# Nanobody replacements against thioredoxin

Target, thioredoxin: MGATKQTTDATFEQDVLKNDKPVLVDFWAPWCGPCKAVAPILDEIAQQYDGIEVIKLNTDENPMTSAKYGITGIPTLNVYVNGEVVKTLVGALPKPKLVRELQDYLA

Starting nanobody, numbered sequentially along the chain: DVQLVESGGGLVQPGGSLRLSCAASESIADFLLTAWYRQGPGEQRELVAVITRGGRTSYADSVKGRFTISRDNAKNMVYLLMSNLRPEDTAVYYCNRGAYGPWGQGTQVTVSS

All structures and effects on binding are a model's predictions, plausible guesses rather than measurements.

## L32E/R53N

In the starting nanobody, the first template, CDR1 residue L32 lay against the target's loop residues W31, T59, I71, T72 and I74, while CDR2 residue R53 leaned on target W31. The calculation strongly disfavored the double replacement, and no reliable binding arrangement emerged. Putting a carboxylate among largely nonpolar groups was a plausible cause, although R53N could have contributed.

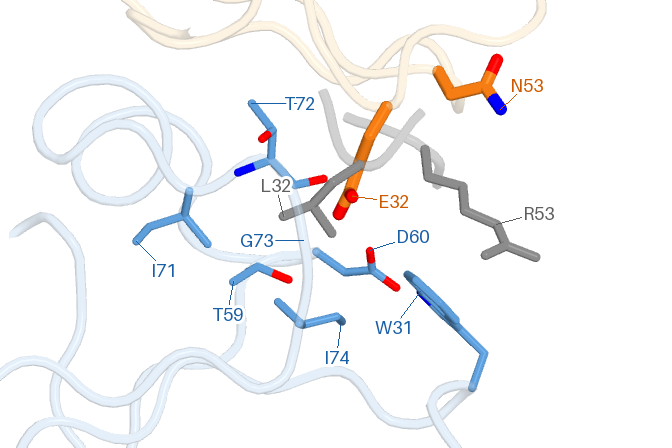
L32E/R53N near target W31, T59, I71, T72 and I74, with old side chains gray, new ones orange and target residues blue. Throughout, dashed lines are the polar contacts of just the one model drawn; the text follows the consensus of the predictions, so the two can differ.

## G54V

CDR2 residue G54 only grazed D60 in a target loop. With valine there, predicted binding was improved, and this design became the template. V54 rested against D60, probably supplying contact surface that glycine, with no side chain, could not offer.

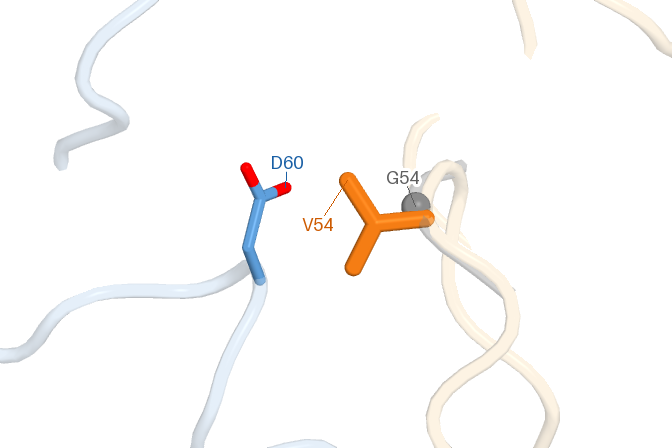
G54V beside target D60.

## S58G

S58, also in CDR2, sat against the target's helical residues P63 and M64. The glycine design ranked higher and was carried forward. G58 made only faint contact with that pair, and binder Y100 lost its contact with target G70. The contacts did not explain the gain, though removing the side chain may have relieved crowding against the helix.

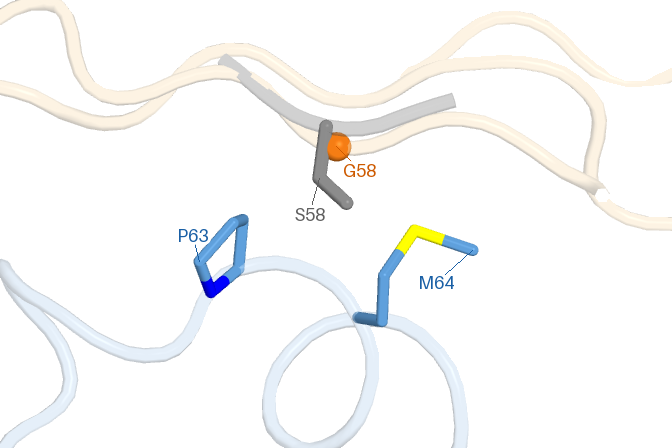
S58G facing target P63 and M64.

## L32F/R56H

Binder L32 occupied the patch between target W31 and I74, and CDR2 residue R56 touched target P63 and formed a salt bridge with E61. Together the replacements were predicted to be harmful. F32 reached the same residues as leucine. H56 gave up the salt bridge and hydrogen-bonded to the backbone of target D60, while binder T52 lost its own hold on D60. Either the bulkier ring at 32 or the rearrangement around D60 could have been responsible.

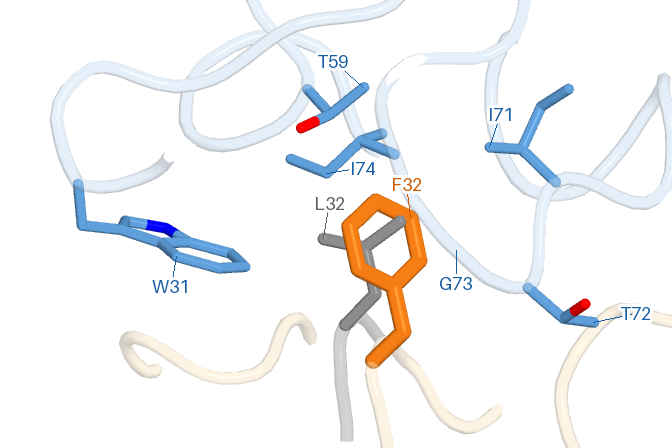
L32F among target W31, T59, I71, T72 and I74.

## A99P

A99 in CDR3 lay at the fringe of the interface, brushing target G70 and T72. Proline left predicted binding essentially unchanged, so the template kept alanine. P99 settled against target G70, as did binder Y100, but these added contacts brought no clear benefit.

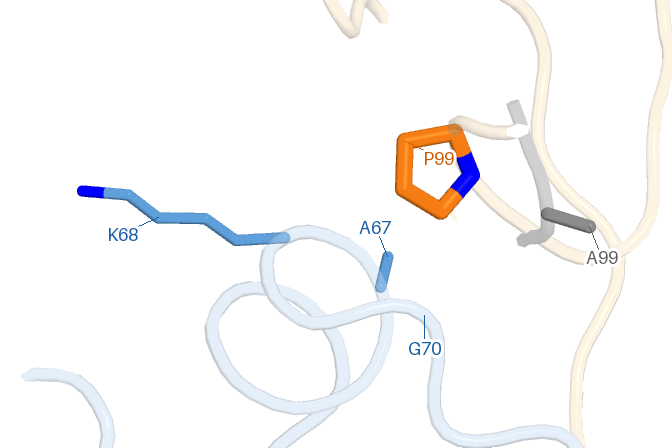
A99P near target A67, K68 and G70, with the old binder overlaid on the new pose.

## L32A/Y59H

Binder L32 covered the target's W31 patch, whereas Y59 in CDR2 scarcely reached target M64. This design ranked far lower than the template. A32 retained only slight contact with W31 and T72, H59 remained marginal, and binder R56 lay less closely against target E61. Losing leucine's nonpolar bulk seemed the likelier cause, though this pair alone could not establish it.

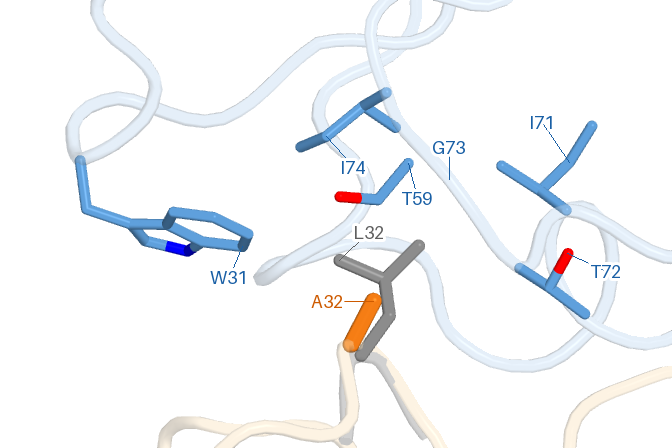
L32A opposite target W31, T59, I71, T72 and I74.

## L33V

CDR1 residue L33 rested on S66 and A67 of the target helix. Valine was predicted to be tolerated, with no clear gain, and was not adopted. V33 kept the A67 contact but not S66, and neighboring L32 traded target T59 for G73. A smaller nonpolar side chain apparently covered enough of this surface.

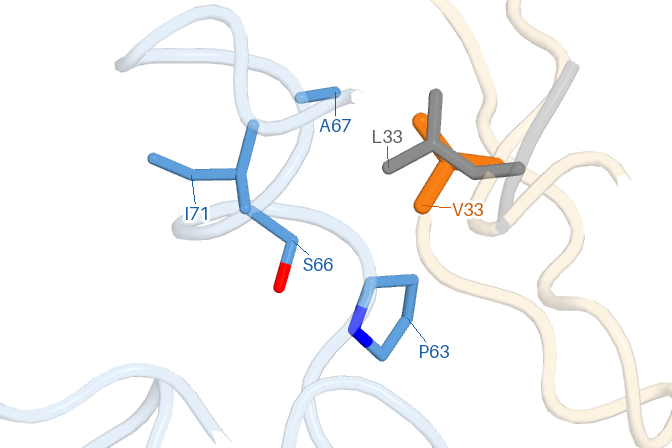
L33V near target P63, S66, A67 and I71.

## L33E

The next replacement again concerned binder L33 and its seat on target S66 and A67. Predicted binding was greatly reduced. Glutamate kept both contacts and added hydrogen bonds to S66 and the A67 backbone, while binder T52 came away from target D60. The new bonds probably failed to repay the cost of stripping water from a charged group at a site that accommodated leucine and valine.

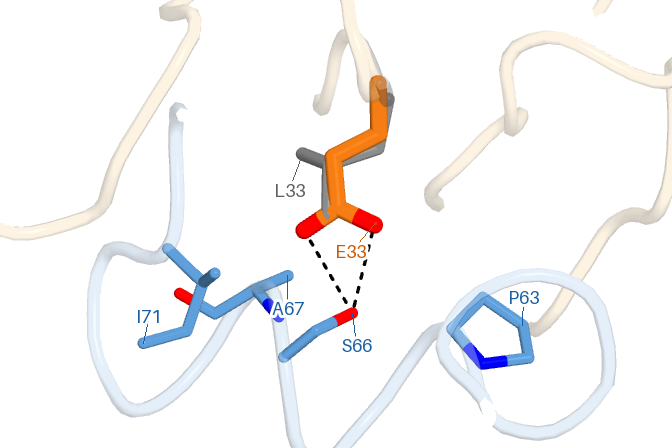
L33E near target P63, S66, A67 and I71.

## V50L

V50 in CDR2 fitted against P63, M64 and A67 on the target helix. Leucine was predicted to be severely damaging, and the complex could no longer be modelled with confidence. Since both side chains are nonpolar, the problem was probably shape: the longer leucine may have had no room against the helix.

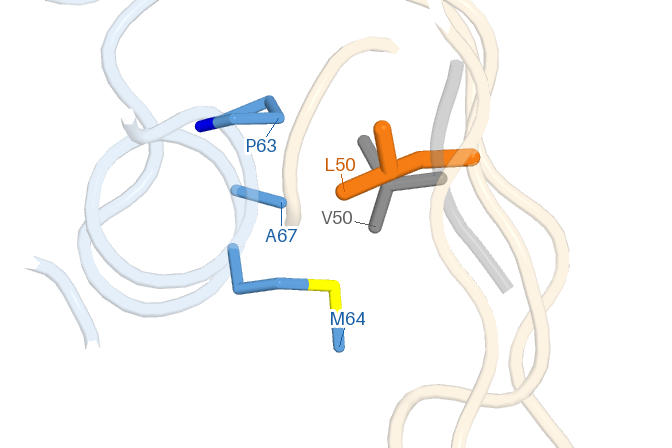
V50L facing target P63, M64 and A67.

## G58L/Y100F

In the template, binder G58 lightly touched target P63 and M64, and CDR3 residue Y100 skimmed target A67 and K68. The pair was heavily disfavored by the calculation. L58 pressed against P63 and M64, and F100 met K68, Y69 and G70. Elsewhere, binder V50 lost target A67 and T52 lost its hydrogen bond to D60, among other shifts. Bulk at 58 may have displaced CDR2, consistent with the earlier gain from glycine, but its effect was not separated from Y100F.

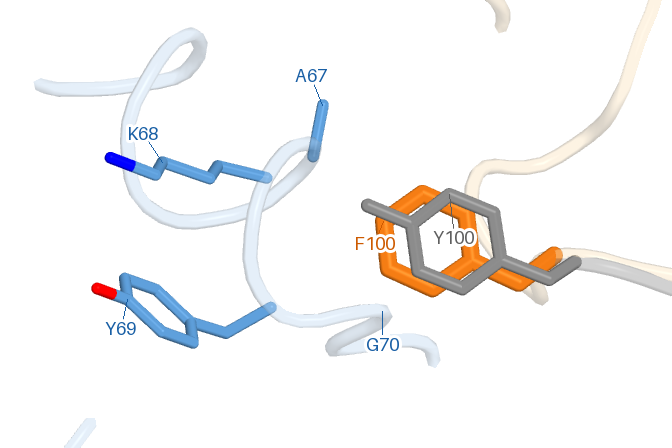
Y100F beside target A67, K68, Y69 and G70.

## L32Q/R97K

Binder L32 contacted the target's W31 patch, including I71 and I74, while R97 in CDR3 had only glancing contact with target I71 and T72. Predicted binding fell sharply. Q32 abandoned leucine's nonpolar contacts and hydrogen-bonded to target T59 and D60, and K97 stayed peripheral near T72. Polar bonds seemed a poor substitute for covering the patch, although R97K was never tested alone.

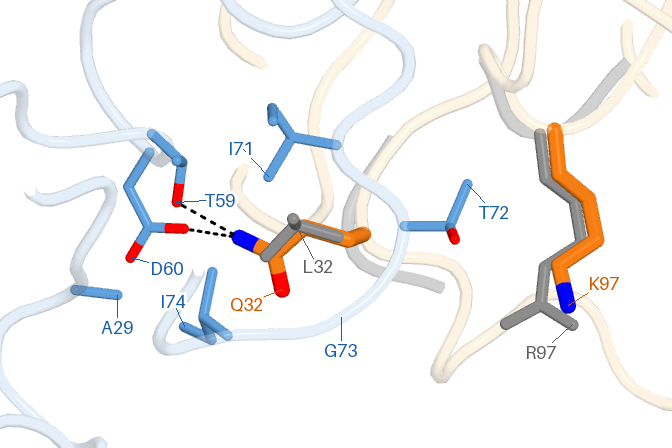
L32Q/R97K with target T59, D60, I71, T72 and I74.

## L32N/T52M

This design replaced binder L32, at the W31 patch, along with CDR2 residue T52, which touched target D60 and P63 and hydrogen-bonded to the D60 backbone. It ranked much lower. N32 bonded to the backbone of target I71 and touched T72, but left W31 and I74. M52 reached target T59, P63 and S66 without threonine's hydrogen bond, and binder R56 lost its salt bridge to E61. Both a polar residue at 32 and a longer one at 52 were plausible liabilities.

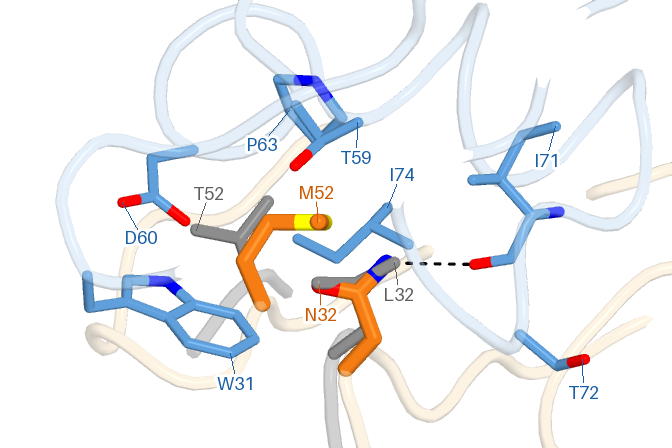
L32N/T52M among target W31, T59, D60, P63, I71 and T72.

## Y59H

Binder Y59, only just within reach of target M64, was now replaced on its own. Histidine was predicted to be harmless but no better, and the template stayed as it was. H59 was just as remote from M64. This pointed to L32A as the main source of the large loss with L32A/Y59H.

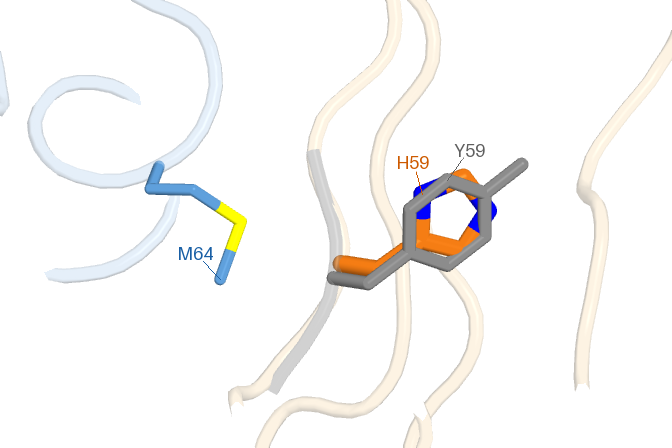
Y59H near target M64.

## L33I/R53N/Y100F

Binder L33 sat on target S66 and A67, R53 lay against target W31, and Y100 made slight contact with A67 and K68. The calculation disfavored this combination. I33 preserved leucine's contacts and F100 reached target K68, Y69 and G70, but N53 only brushed W31 and D60, and binder T52 disengaged from D60. Asparagine may have been too short to cover the tryptophan ring, though no single replacement could be blamed.

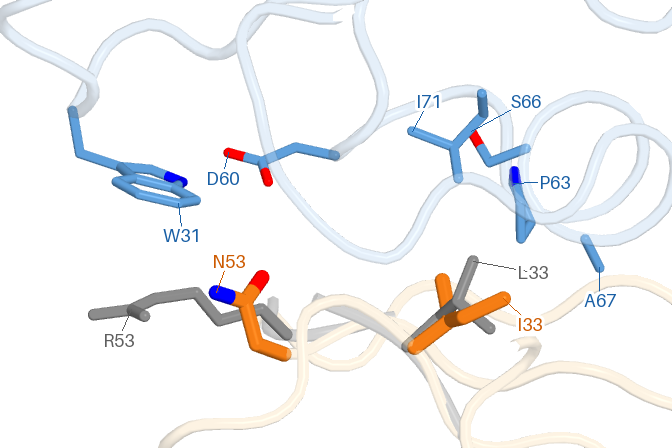
L33I/R53N near target W31, D60, P63, S66 and A67.

## T52F/T57W

Binder T52 lay between target D60 and P63, bonded to the D60 backbone, and its CDR2 neighbor T57 had minimal contact with P63. The two aromatic replacements were predicted to be very harmful, leaving no dependable model of the complex. One or both rings probably crowded the close approach of CDR2 to the helix.

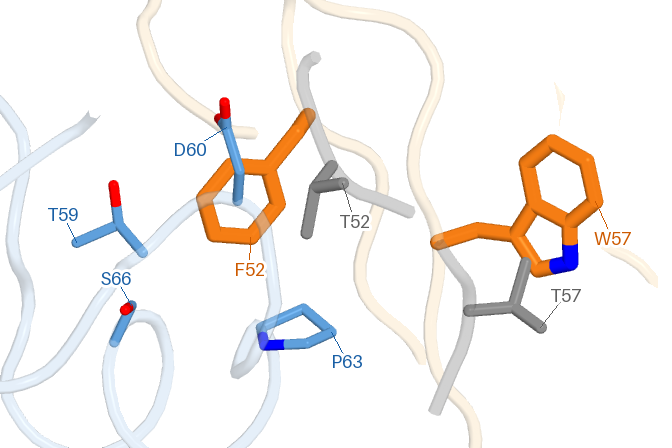
T52F/T57W near target T59, D60, P63 and S66.

## R53K/R56S

Binder R53 leaned on target W31, while R56 touched P63 and was salt-bridged to E61. This pair was predicted to be advantageous and became the new template. K53 stayed on W31, presumably through its long hydrocarbon stem, and S56 hydrogen-bonded to the backbone of target D60. Binder T52 let go of D60 and L32 of T59, while Y100 gained target Y69 and G70.

The E61 salt bridge and the T52 hydrogen bond thus appeared dispensable. H56 had bonded to the same backbone in a lower-ranked design, so that bond alone did not account for the gain, and neither replacement could take sole credit.

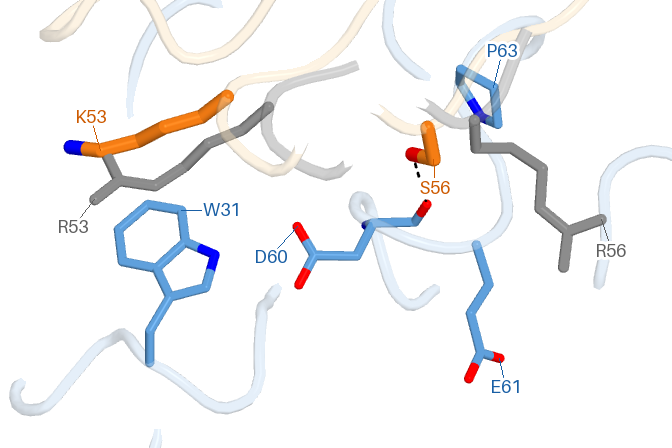
R53K/R56S with target W31, D60, E61 and P63.

## F31L/A99P/G101Q

Binder F31 in CDR1 and G101 in CDR3 had no consistent target contact. A99 now touched target K68 and shared a backbone hydrogen bond with A67. Predicted binding was improved, and all three replacements entered the template. L31 remained off the target, Q101 grazed T72, and binder Y100 lost Y69. P99, which has no backbone NH to donate, moved against target G70.

The contacts offered no clear explanation. A99P alone had been neutral in an earlier template, so any benefit from stiffening CDR3 may have depended on the other changes.

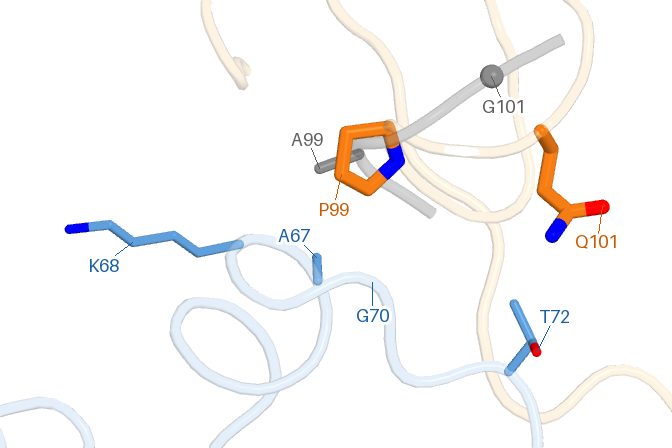
A99P/G101Q near target A67, K68, G70 and T72.

## Y100K

Binder Y100 rested against target G70. The lysine design ranked about level with the template and was not kept. K100 made no lasting contact with the target, suggesting that the tyrosine ring contributed little at this edge of the interface.

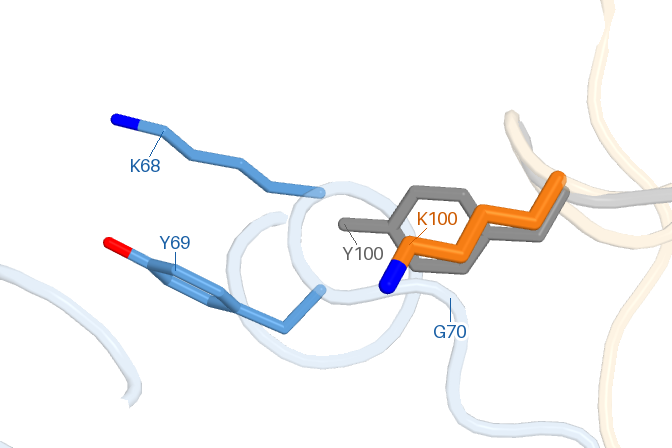
Y100K near target K68, Y69 and G70.

## G54V/S58G/R53K/R56S/F31L/A99P/G101Q

The best design combined these replacements. It ranked far higher than the starting nanobody, and its interface was predicted with confidence.

Final nanobody: DVQLVESGGGLVQPGGSLRLSCAASESIADLLLTAWYRQGPGEQRELVAVITKVGSTGYADSVKGRFTISRDNAKNMVYLLMSNLRPEDTAVYYCNRGPYQPWGQGTQVTVSS

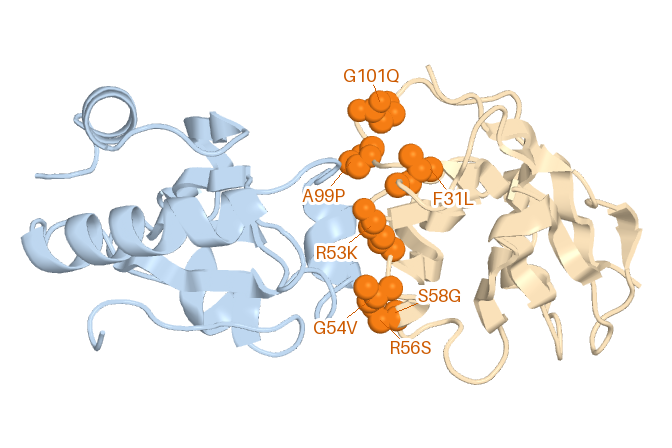
The whole final complex, with thioredoxin pale blue, the nanobody pale orange and side chains that differ from the start as orange spheres.

## What the predictions favored against thioredoxin

The predictions favored nonpolar side chains of the right size on two neighboring surfaces. On the target's loops, binder L32 covered W31, I71, T72 and I74. Every design that replaced it ranked lower, although each carried a second change. A long side chain at binder position 53, lysine or arginine, also lay against W31.

On the target helix, binder L33, V50, T52 and framework residue L47, which was never varied, covered P63, M64, S66 and A67. Position 33 accepted leucine or valine, while position 50 was best left as valine. Glycine was favored at 58, and designs with bulkier residues at 52, 57 or 58 all ranked far lower.

Beside target D60, valine at binder position 54 was predicted to be helpful, and serine at 56 supplied a backbone hydrogen bond as part of a favored pair. Binder positions 59 and 100 tolerated the single replacements tried, and P99 near target G70 was favored only together with L31 and Q101.

The calculation argued against charged or polar residues at binder positions 32 and 33, shrinking L32, and extra bulk where CDR2 met the helix. New hydrogen bonds did not rescue such designs, whereas the salt bridge to target E61 could be given up in a design with better predicted binding.